Nanobody variants against a Flavobacteriales fibronectin type III domain-containing protein

A glutamate stood out from a largely helical site on the target, offering its carboxylate beside small hydrophobic side chains. The target was a fibronectin type III domain-containing protein from a Flavobacteriales bacterium, and the binder was a 115-residue nanobody. Every structure and binding outcome here was computed, with no measurement behind it.

Target sequence: MKLIKAGTSALNADGLIAKSEYVEGKMTANANFPTPNPKITDVTAAREALVAAVAKAESRAIADIAVRNELAEVLRTLLVNLARYVNNVAGGDVNMALTSGFELAKKPEPTSHLNPPVKLEARVSDFEGCVDLLWKRVEDARMYQVYINDADPSDPSKWQMVAVSSKAKARITDLVPGKFYSFRVTALGRIGEGPASDVVSGRAA

Starting nanobody: QLQLVESGGGLVQAGGSMRLSCAASRNINLYVGGWHRQAPGKQRELVAKISDKSIIYADSVKGRFTISRDNTKNTVYLQMNSLKVEDTAVYYCAALEGFDVDRYWGQGTQVTVSS

Computed backbone of the complex, before any changes:
């Protein structure tokens, strides 16, 4: 039974470092989890290596960025495995699991649902009248529907579908240069349309 | 929503010291805080960032600048010593709220180092 989640899939290196620090603090000398697997010392070593790699990647050298990304994945994997260990040892005891520092898992959605896209970013395009959108791929998505709002994003009547994309990115064209727009994205799969992403604001080039 | 407010900037003589502060507009637990700077005609660059157990400095400021934070005041500090003319820039505070929330930025504070 999955009581907690690792919560690491959307984190960049800074987020992984912060999450690791929090979880390490909660797991060190935790009587509920006396033999953590992976060892907390292994998690600490991976975090420290990532911190050094983040600092070195400030050079923007391709090799330094690649090392940072590799070490981020090492730490992510360790945290995922540690969360599995916590779920296994807790055996359904929510209070015990929460002492780990990992967050409660949401109730399982029906297997017929798609997840909302995460990490939606709006970037100024190289092309006038455009916004470039990027997001993280949703598992089992066949395509994505992109929605635009040129007014109050809290007004549901003002959202319009503006694009469909088979990739986790889209260029939105024919916008007024310099104007800000709100965007959100849904995944579309065999079971229909999933829930929407968080709303982002972007300015047309 | 969350706003970050920088203070402490101004004019300082080369070799001098200055302390910048960045306060959050509401009580929150900042997981990662940091400082970036942008000199005229240049891209914004990292100066320092701090998390619970980790600190990162840009090579150009190591040994001269110290980042710290006071979680009880939701404030991040940048102590700048041995200032050089090339440290002249607008300094921006940045922070993460939570682990996977996008980064928030302050409006910036000018630091000018005169020879």
């Amino acid at each position: 039974m999955k009581l907690i989640k690792a919560g690491t899939s959307a984190l960049n290196a800074d987020g992984l470092i912060a999450k690791s620090e929090y979880v390490e603090g909660k797991m060190t000398a935790n009587a509920n989890f006396p033999t953590p697997n992976p060892k907390i010392t292994d998690v600490t070593a991976a975090r420290e290596a990532l911190v050094a790699a983040v600092a070195k990647a400030e050079s923007r050298a391709i090799a330094d960025i690649a090392v940072r990304n590799e070490l981020a994945e090492v730490l992510r994997t360790l945290l995922v495995n540690l969360a599995r260990y916590v779920n296994n040892v807790a055996g359904g005891d929510v209070n015990m699991a929460l002492t780990s520092g990992f967050e409660l898992a949401k109730k399982p959605e029906p297997t017929s649902h798609l997840n909302p896209p995460v990490k939606l970013e709006a970037r100024v395009s190289d092309f006038e009248g455009c916004v470039d959108l990027l997001w993280k791929r949703v598992e089992d998505a066949r395509m994505y529907q992109v929605y635009i709002n040129d007014a109050d994003p809290s007004d549901p009547s003002k959202w319009q579908m503006v694009a469909v994309s088979s990739k986790a990115k889209a260029r939105i064209t024919d916008l007024v240069p310099g104007k800000f727009y709100s965007f959100r994205v849904t995944a579309l799969g065999r079971i229909g349309e999933g829930p929407a992403s968080d709303v982002v604001s972007g300015r047309a080039a | 929503q969350l706003q970050l407010v920088e203070s402490g900037g101004g004019l300082v003589q080369a070799g001098g010291s200055m302390r910048l502060s960045c306060a959050a507009s509401r009580n929150i637990n900042l997981y990662v805080g940091g400082w970036h700077r942008q000199a005229p005609g240049k891209q914004r660059e990292l100066v320092a960032k701090i998390s619970d157990k980790s600190i990162i400095y840009a090579d150009s400021v190591k040994g001269r600048f110290t980042i710290s934070r006071d979680n009880t005041k939701n404030t991040v500090y940048l102590q700048m010593n041995s200032l050089k003319v090339e440290d002249t820039a607008v300094y921006y505070c940045a922070a993460l709220e939570g682990f996977d929330v996008d980064r928030y930025w302050g409006q910036g504070t000018q630091v000018t180092v005169s020879s």

Numbering ran sequentially along each chain, with no antibody scheme. The glutamate, target E21, was hydrogen bonded by binder CDR2 residues S51 through S54. Binder K49 and R103 formed salt bridges with target D14. Binder I56 lay against target V51, V54 and A55, while F99 in CDR3 nestled among target L11, A18, K19 and Y22. Each mutant was ranked against the baseline, the best design up to that point.

Mutant 1. Introduced into the binder, S51N and F99L gave a predicted affinity that was severely compromised. S51 had hydrogen bonded to target E21, and F99 had covered the patch around target A18. The mutant could not be placed reliably, so its contacts were unknown and neither swap could be singled out.

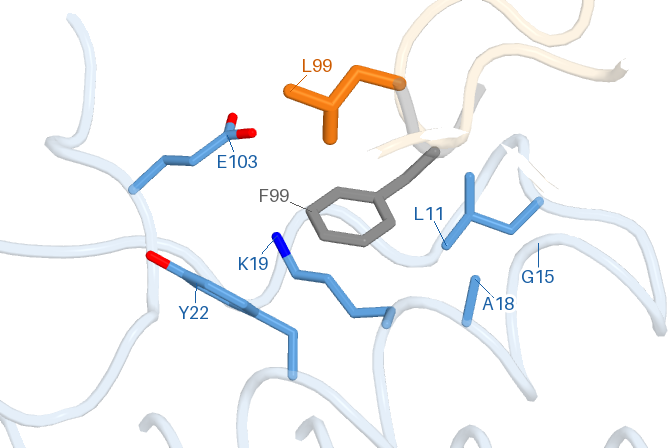
Binder F99L overlaid on the baseline pose, with the old side chain gray, the new one orange and target residues, including L11, A18, K19 and Y22, blue. In every panel, a dashed line is a polar contact in that particular model; the text follows the consensus of the predictions, so the two can differ.

Mutant 2. From what the model said, I56M, F99L and D100S likely diminished binding greatly. No dependable pose emerged. Binder D100 had held no steady contact, so altered hydrophobic packing at positions 56 and 99 seemed the likelier cause.

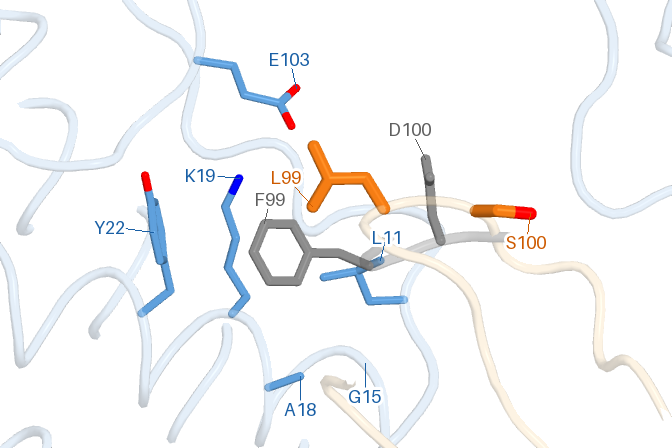
Binder F99L and D100S overlaid on the baseline pose, near target L11, A18, K19 and Y22.

Mutant 3. The takeaway for S51H, K53D and F99Y was that predicted binding deteriorated sharply. Binder S51 and K53 had both engaged target E21, and an aspartate there may have repelled it. With the pose unresolved and the F99 ring also altered, that remained a guess.

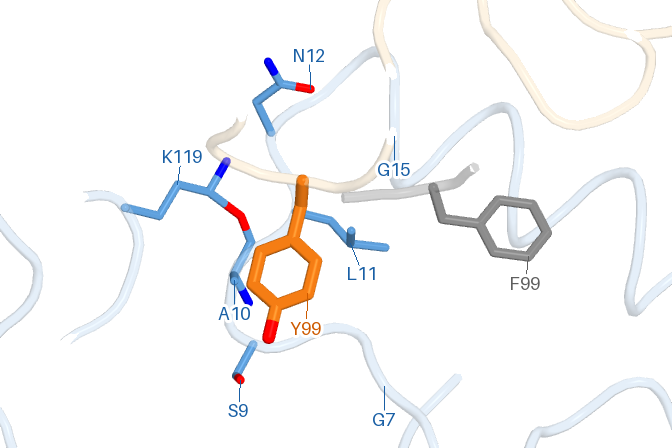
Binder F99Y overlaid on the baseline pose, near target A10, L11, N12 and G15.

Mutant 4. R103Y and Y104Q in the binder's CDR3 were expected to raise affinity for the target. Y103 replaced the salt bridge to target D14 with a hydrogen bond and packing against the same residue. Position 104 had no steady contact before or after. The ring may have suited an aspartate already paired with binder K49, although neither swap was tested alone. Both entered the baseline.

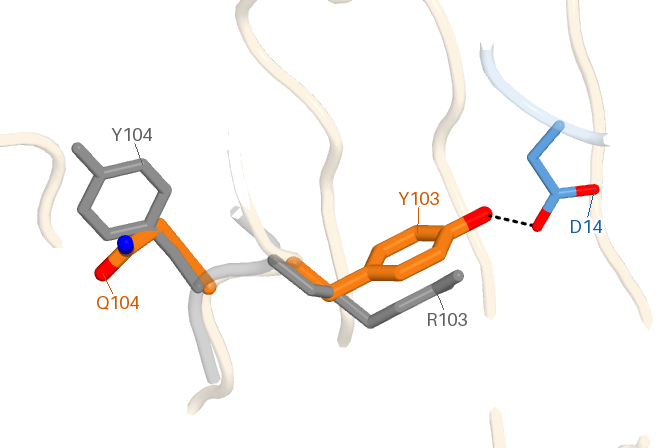
Binder R103Y and Y104Q, with target D14.

Mutant 5. For K53G, the computed binding call was much weakened relative to the baseline. Binder K53 had rested against target E21 and R47, with a backbone hydrogen bond to E21. The mutant had no trustworthy pose. Glycine removed the side chain and plausibly loosened the CDR2 turn as well.

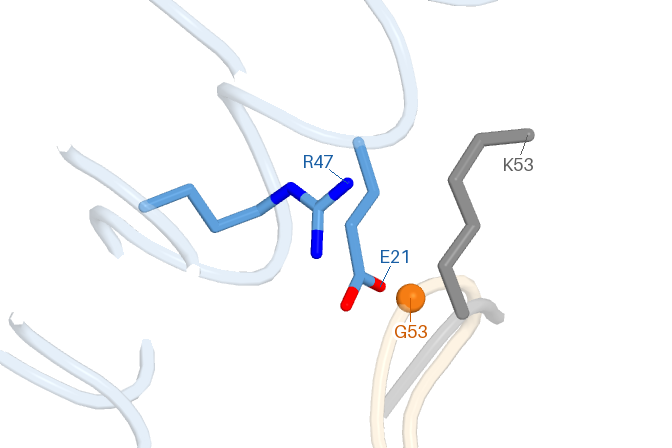
Binder K53G overlaid on the baseline pose, beside target E21 and R47.

Mutant 6. Together, D52H and Y103E gave a modelled affinity that was badly compromised. Binder D52 had packed against target E21 and made a backbone hydrogen bond to it, while Y103 had engaged target D14. The new contacts were uncertain. A glutamate facing D14 could have been repelled, but histidine might equally have disturbed CDR2.

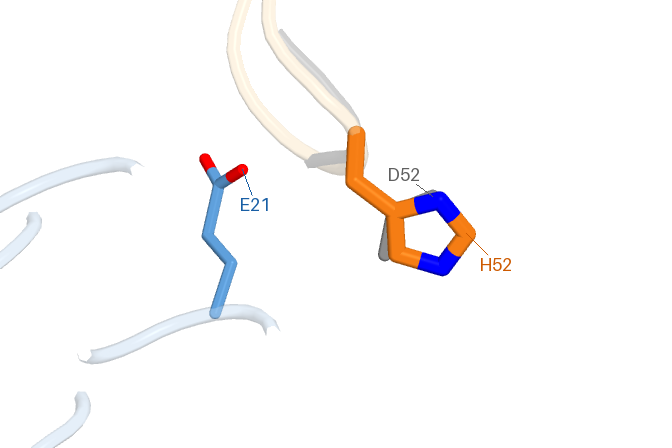
Binder D52H beside target E21.

Mutant 7. According to the model, I56M and F99W likely diminished binding. M56 still reached target V51 and V54 but lost A55. W99 kept the same packing partners as phenylalanine, and binder Y31 gained contact with target A18. Either a looser fit by methionine or the bulk of tryptophan could have explained the decline.

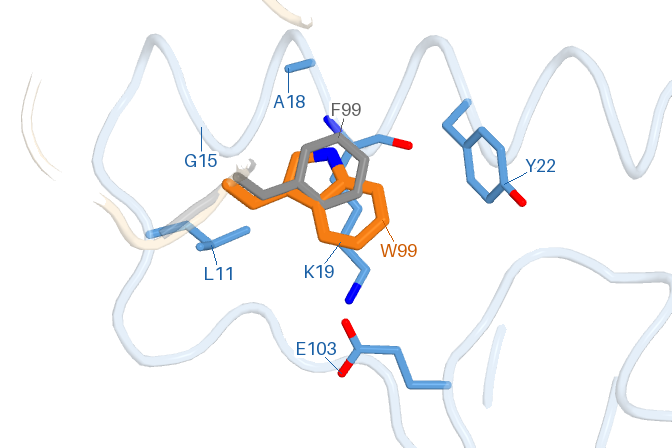
Binder F99W near target L11, A18, K19 and Y22, with the baseline overlaid on the mutant's pose.

Mutant 8. The takeaway for S54H was that predicted binding improved. Serine had hydrogen bonded to target E21 and R47 and touched V51. Histidine gave up the E21 bonds, kept the other contacts and also lay against R47, which binder K53 no longer did. Its ring probably covered this stretch of helix better while still offering a polar partner. H54 was carried forward.

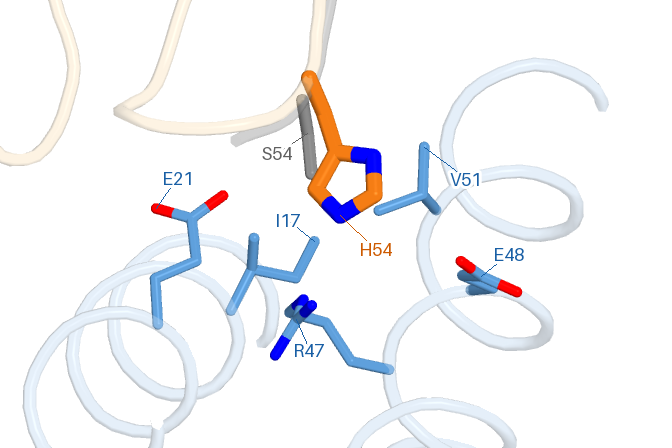
Binder S54H among target I17, E21, R47, E48 and V51.

Mutant 9. K49N in the binder was expected to lower affinity for the target steeply. The CDR2 lysine had leaned on target D14 and formed a salt bridge with it. Asparagine, shorter and neutral, presumably could not replace that pairing, and the model found no convincing placement.

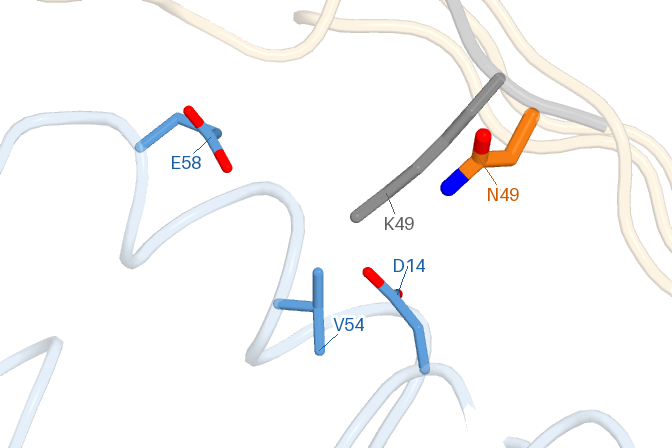
Binder K49N with target D14, V54 and E58.

Mutant 10. For K53P, H54Y and Y103N, the predicted call was binding far weaker than the baseline's. The old residues had contacted target E21, R47 and V51, and D14, respectively, and the new arrangement was unresolved. Proline, which lacks an amide hydrogen and restricts the backbone, may have upset CDR2, but its effect could not be separated from the others.

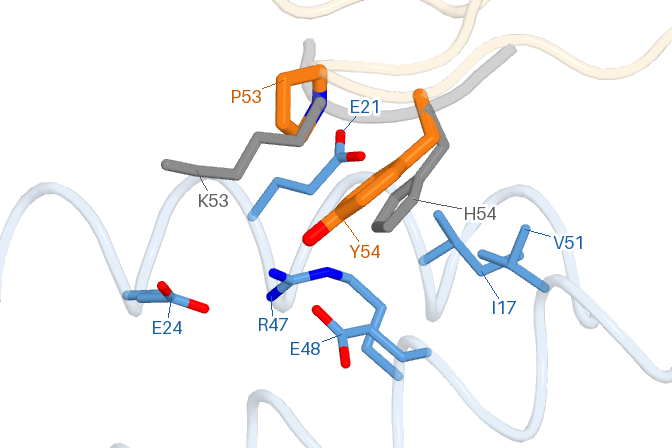
Binder H54Y and K53P overlaid on the baseline pose, near target E21, R47, E48 and V51.

Mutant 11. Introduced into the binder, V32I, D52V and H54S left computed affinity heavily compromised. No reliable complex was obtained. Binder V32, in CDR1, had only grazed target D14 and A18. H54S undid an earlier gain, yet serine had previously supported a clear pose, suggesting that another swap contributed, perhaps the branched valine in the turn against target E21.

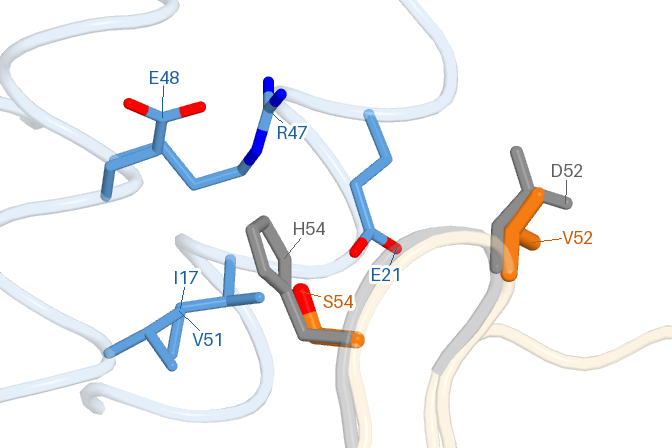
Binder H54S and D52V overlaid on the baseline pose, near target E21, R47 and V51.

Mutant 12. From what the model said, V32I, E97I and V101G likely enhanced binding greatly. The longer I32 settled against target D14 and A18, while CDR3 positions 97 and 101 had no steady contact before or after. Binder K49 kept its salt bridge to D14 but lost its packing there, and binder R44 lost a backbone hydrogen bond to target R60. Isoleucine may have filled a gap, though indirect CDR3 effects could also have mattered. All three swaps joined the baseline, and V32I now looked a less likely cause of the decline in mutant 11.

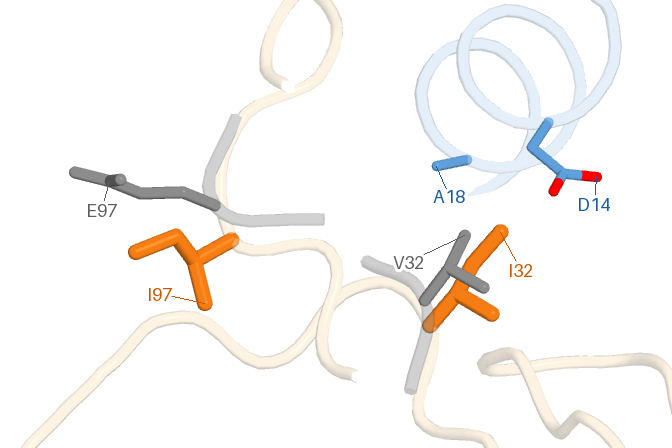
Binder V32I and E97I, with target D14 and A18.

Mutant 13. The takeaway for K49I was that modelled binding deteriorated severely. Isoleucine could not form the salt bridge to target D14, and the pose became uncertain. Polar and hydrophobic replacements had now fared alike, pointing to a need for lysine's charge and reach.

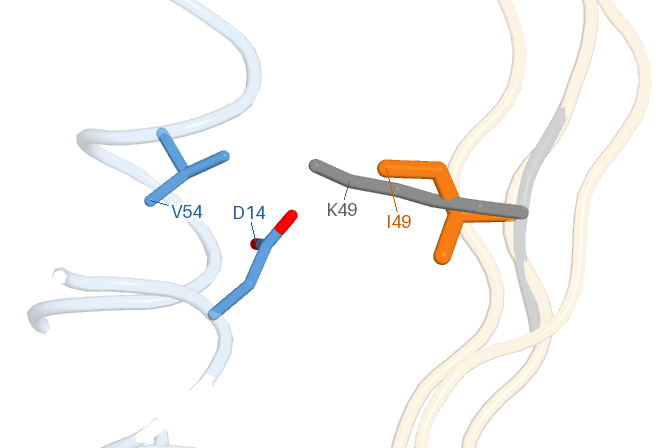
Binder K49I overlaid on the baseline pose, near target D14 and V54.

Mutant 14. F99Y and D100W in the binder were expected to lower affinity substantially. Y99 retained target L11, A18 and K19 but lost Y22. W100 pressed against L11, which aspartate had merely brushed. Elsewhere, binder I32 lost its packing with A18, and the charge of binder D52 came close to target E21. The added hydroxyl or the large neighbouring ring may have kept CDR3 from seating well.

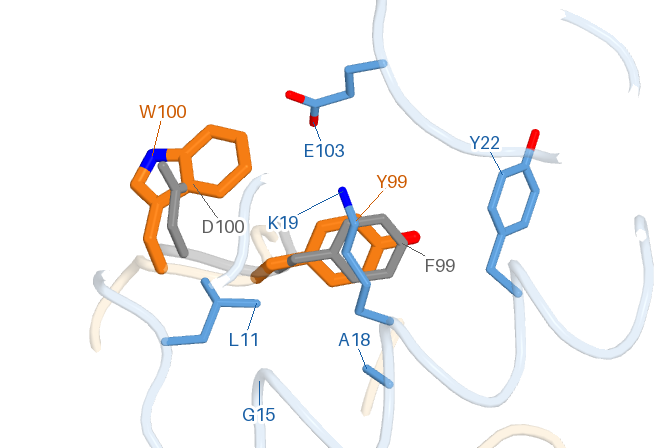
Binder F99Y and D100W near target L11, A18, K19 and Y22.

Mutant 15. For F99S, the computed binding call was greatly weakened relative to the baseline. The pose shifted, and serine only skimmed target L11, G15 and D150. Binder R44 regained its backbone hydrogen bond to target R60, while binder D52 approached the like charge of target E21. This single swap suggested that the phenyl ring helped hold the nanobody in position.

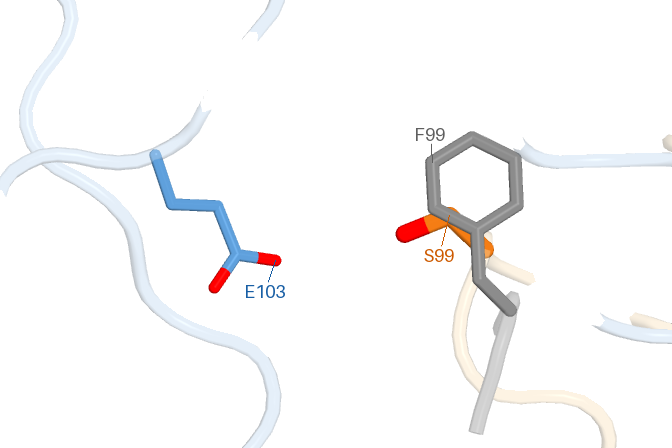
Binder F99S with target E103, the baseline overlaid on the mutant's pose.

Mutant 16. Introduced into the binder, F99D gave a predicted affinity that was deeply compromised. In a shifted pose, aspartate formed a salt bridge with target K19, contacted target G7 and E103, and made a backbone hydrogen bond to E103 despite their like charges. Binder Y31 picked up target K19 and Y22, but binder H54 lost target R47 and binder L46 lost target E58. The new contacts apparently could not compensate for the missing ring and the displacement.

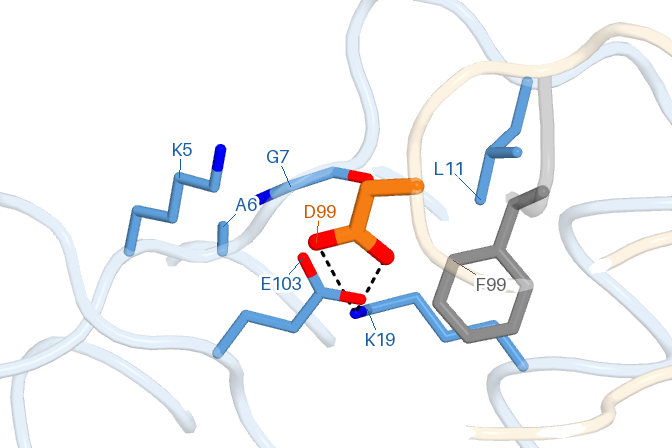
Binder F99D near target G7, L11, K19 and E103, with the baseline overlaid on the mutant's pose.

The best design overall was mutant 12, carrying V32I, S54H, E97I, V101G, R103Y and Y104Q. It ranked far above the start, and its interface was predicted with confidence.

Final nanobody: QLQLVESGGGLVQAGGSMRLSCAASRNINLYIGGWHRQAPGKQRELVAKISDKHIIYADSVKGRFTISRDNTKNTVYLQMNSLKVEDTAVYYCAALIGFDGDYQWGQGTQVTVSS

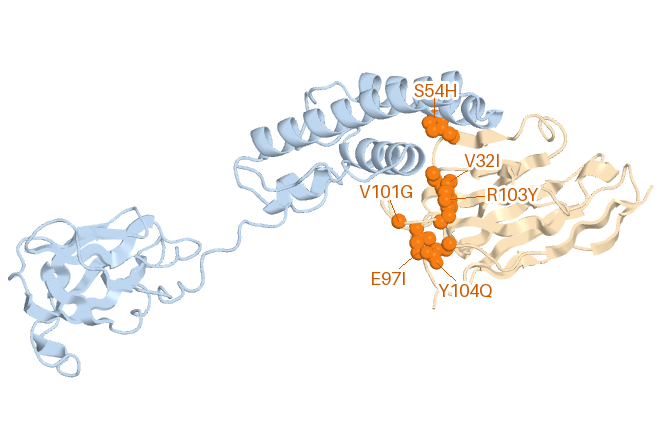
The whole final complex, with the target pale blue, the binder pale orange and side chains that differ from the start as orange spheres.

The predictions favored two anchors in the binder: lysine at 49 to pair with target D14, and phenylalanine at 99 to cover target L11, A18, K19 and Y22. They also favored keeping binder S51, D52 and K53 hydrogen bonded around target E21, with histidine at 54 against target R47, E48 and V51. Support for binder I56 on target V51, V54 and A55, for binder I32 on target D14 and A18, and for binder Y103 bonding to D14 came only from combined swaps. Binder Y31 on target A18 and framework L46 on target E58 completed the interface but were never varied.

The clearest things to avoid, by these predictions, were neutral replacements at binder position 49, glycine at 53, and small polar or acidic side chains at 99. Leucine, tyrosine and tryptophan at 99, and replacements at 51 or 52, appeared only in lower-ranked mutants, though always alongside other swaps.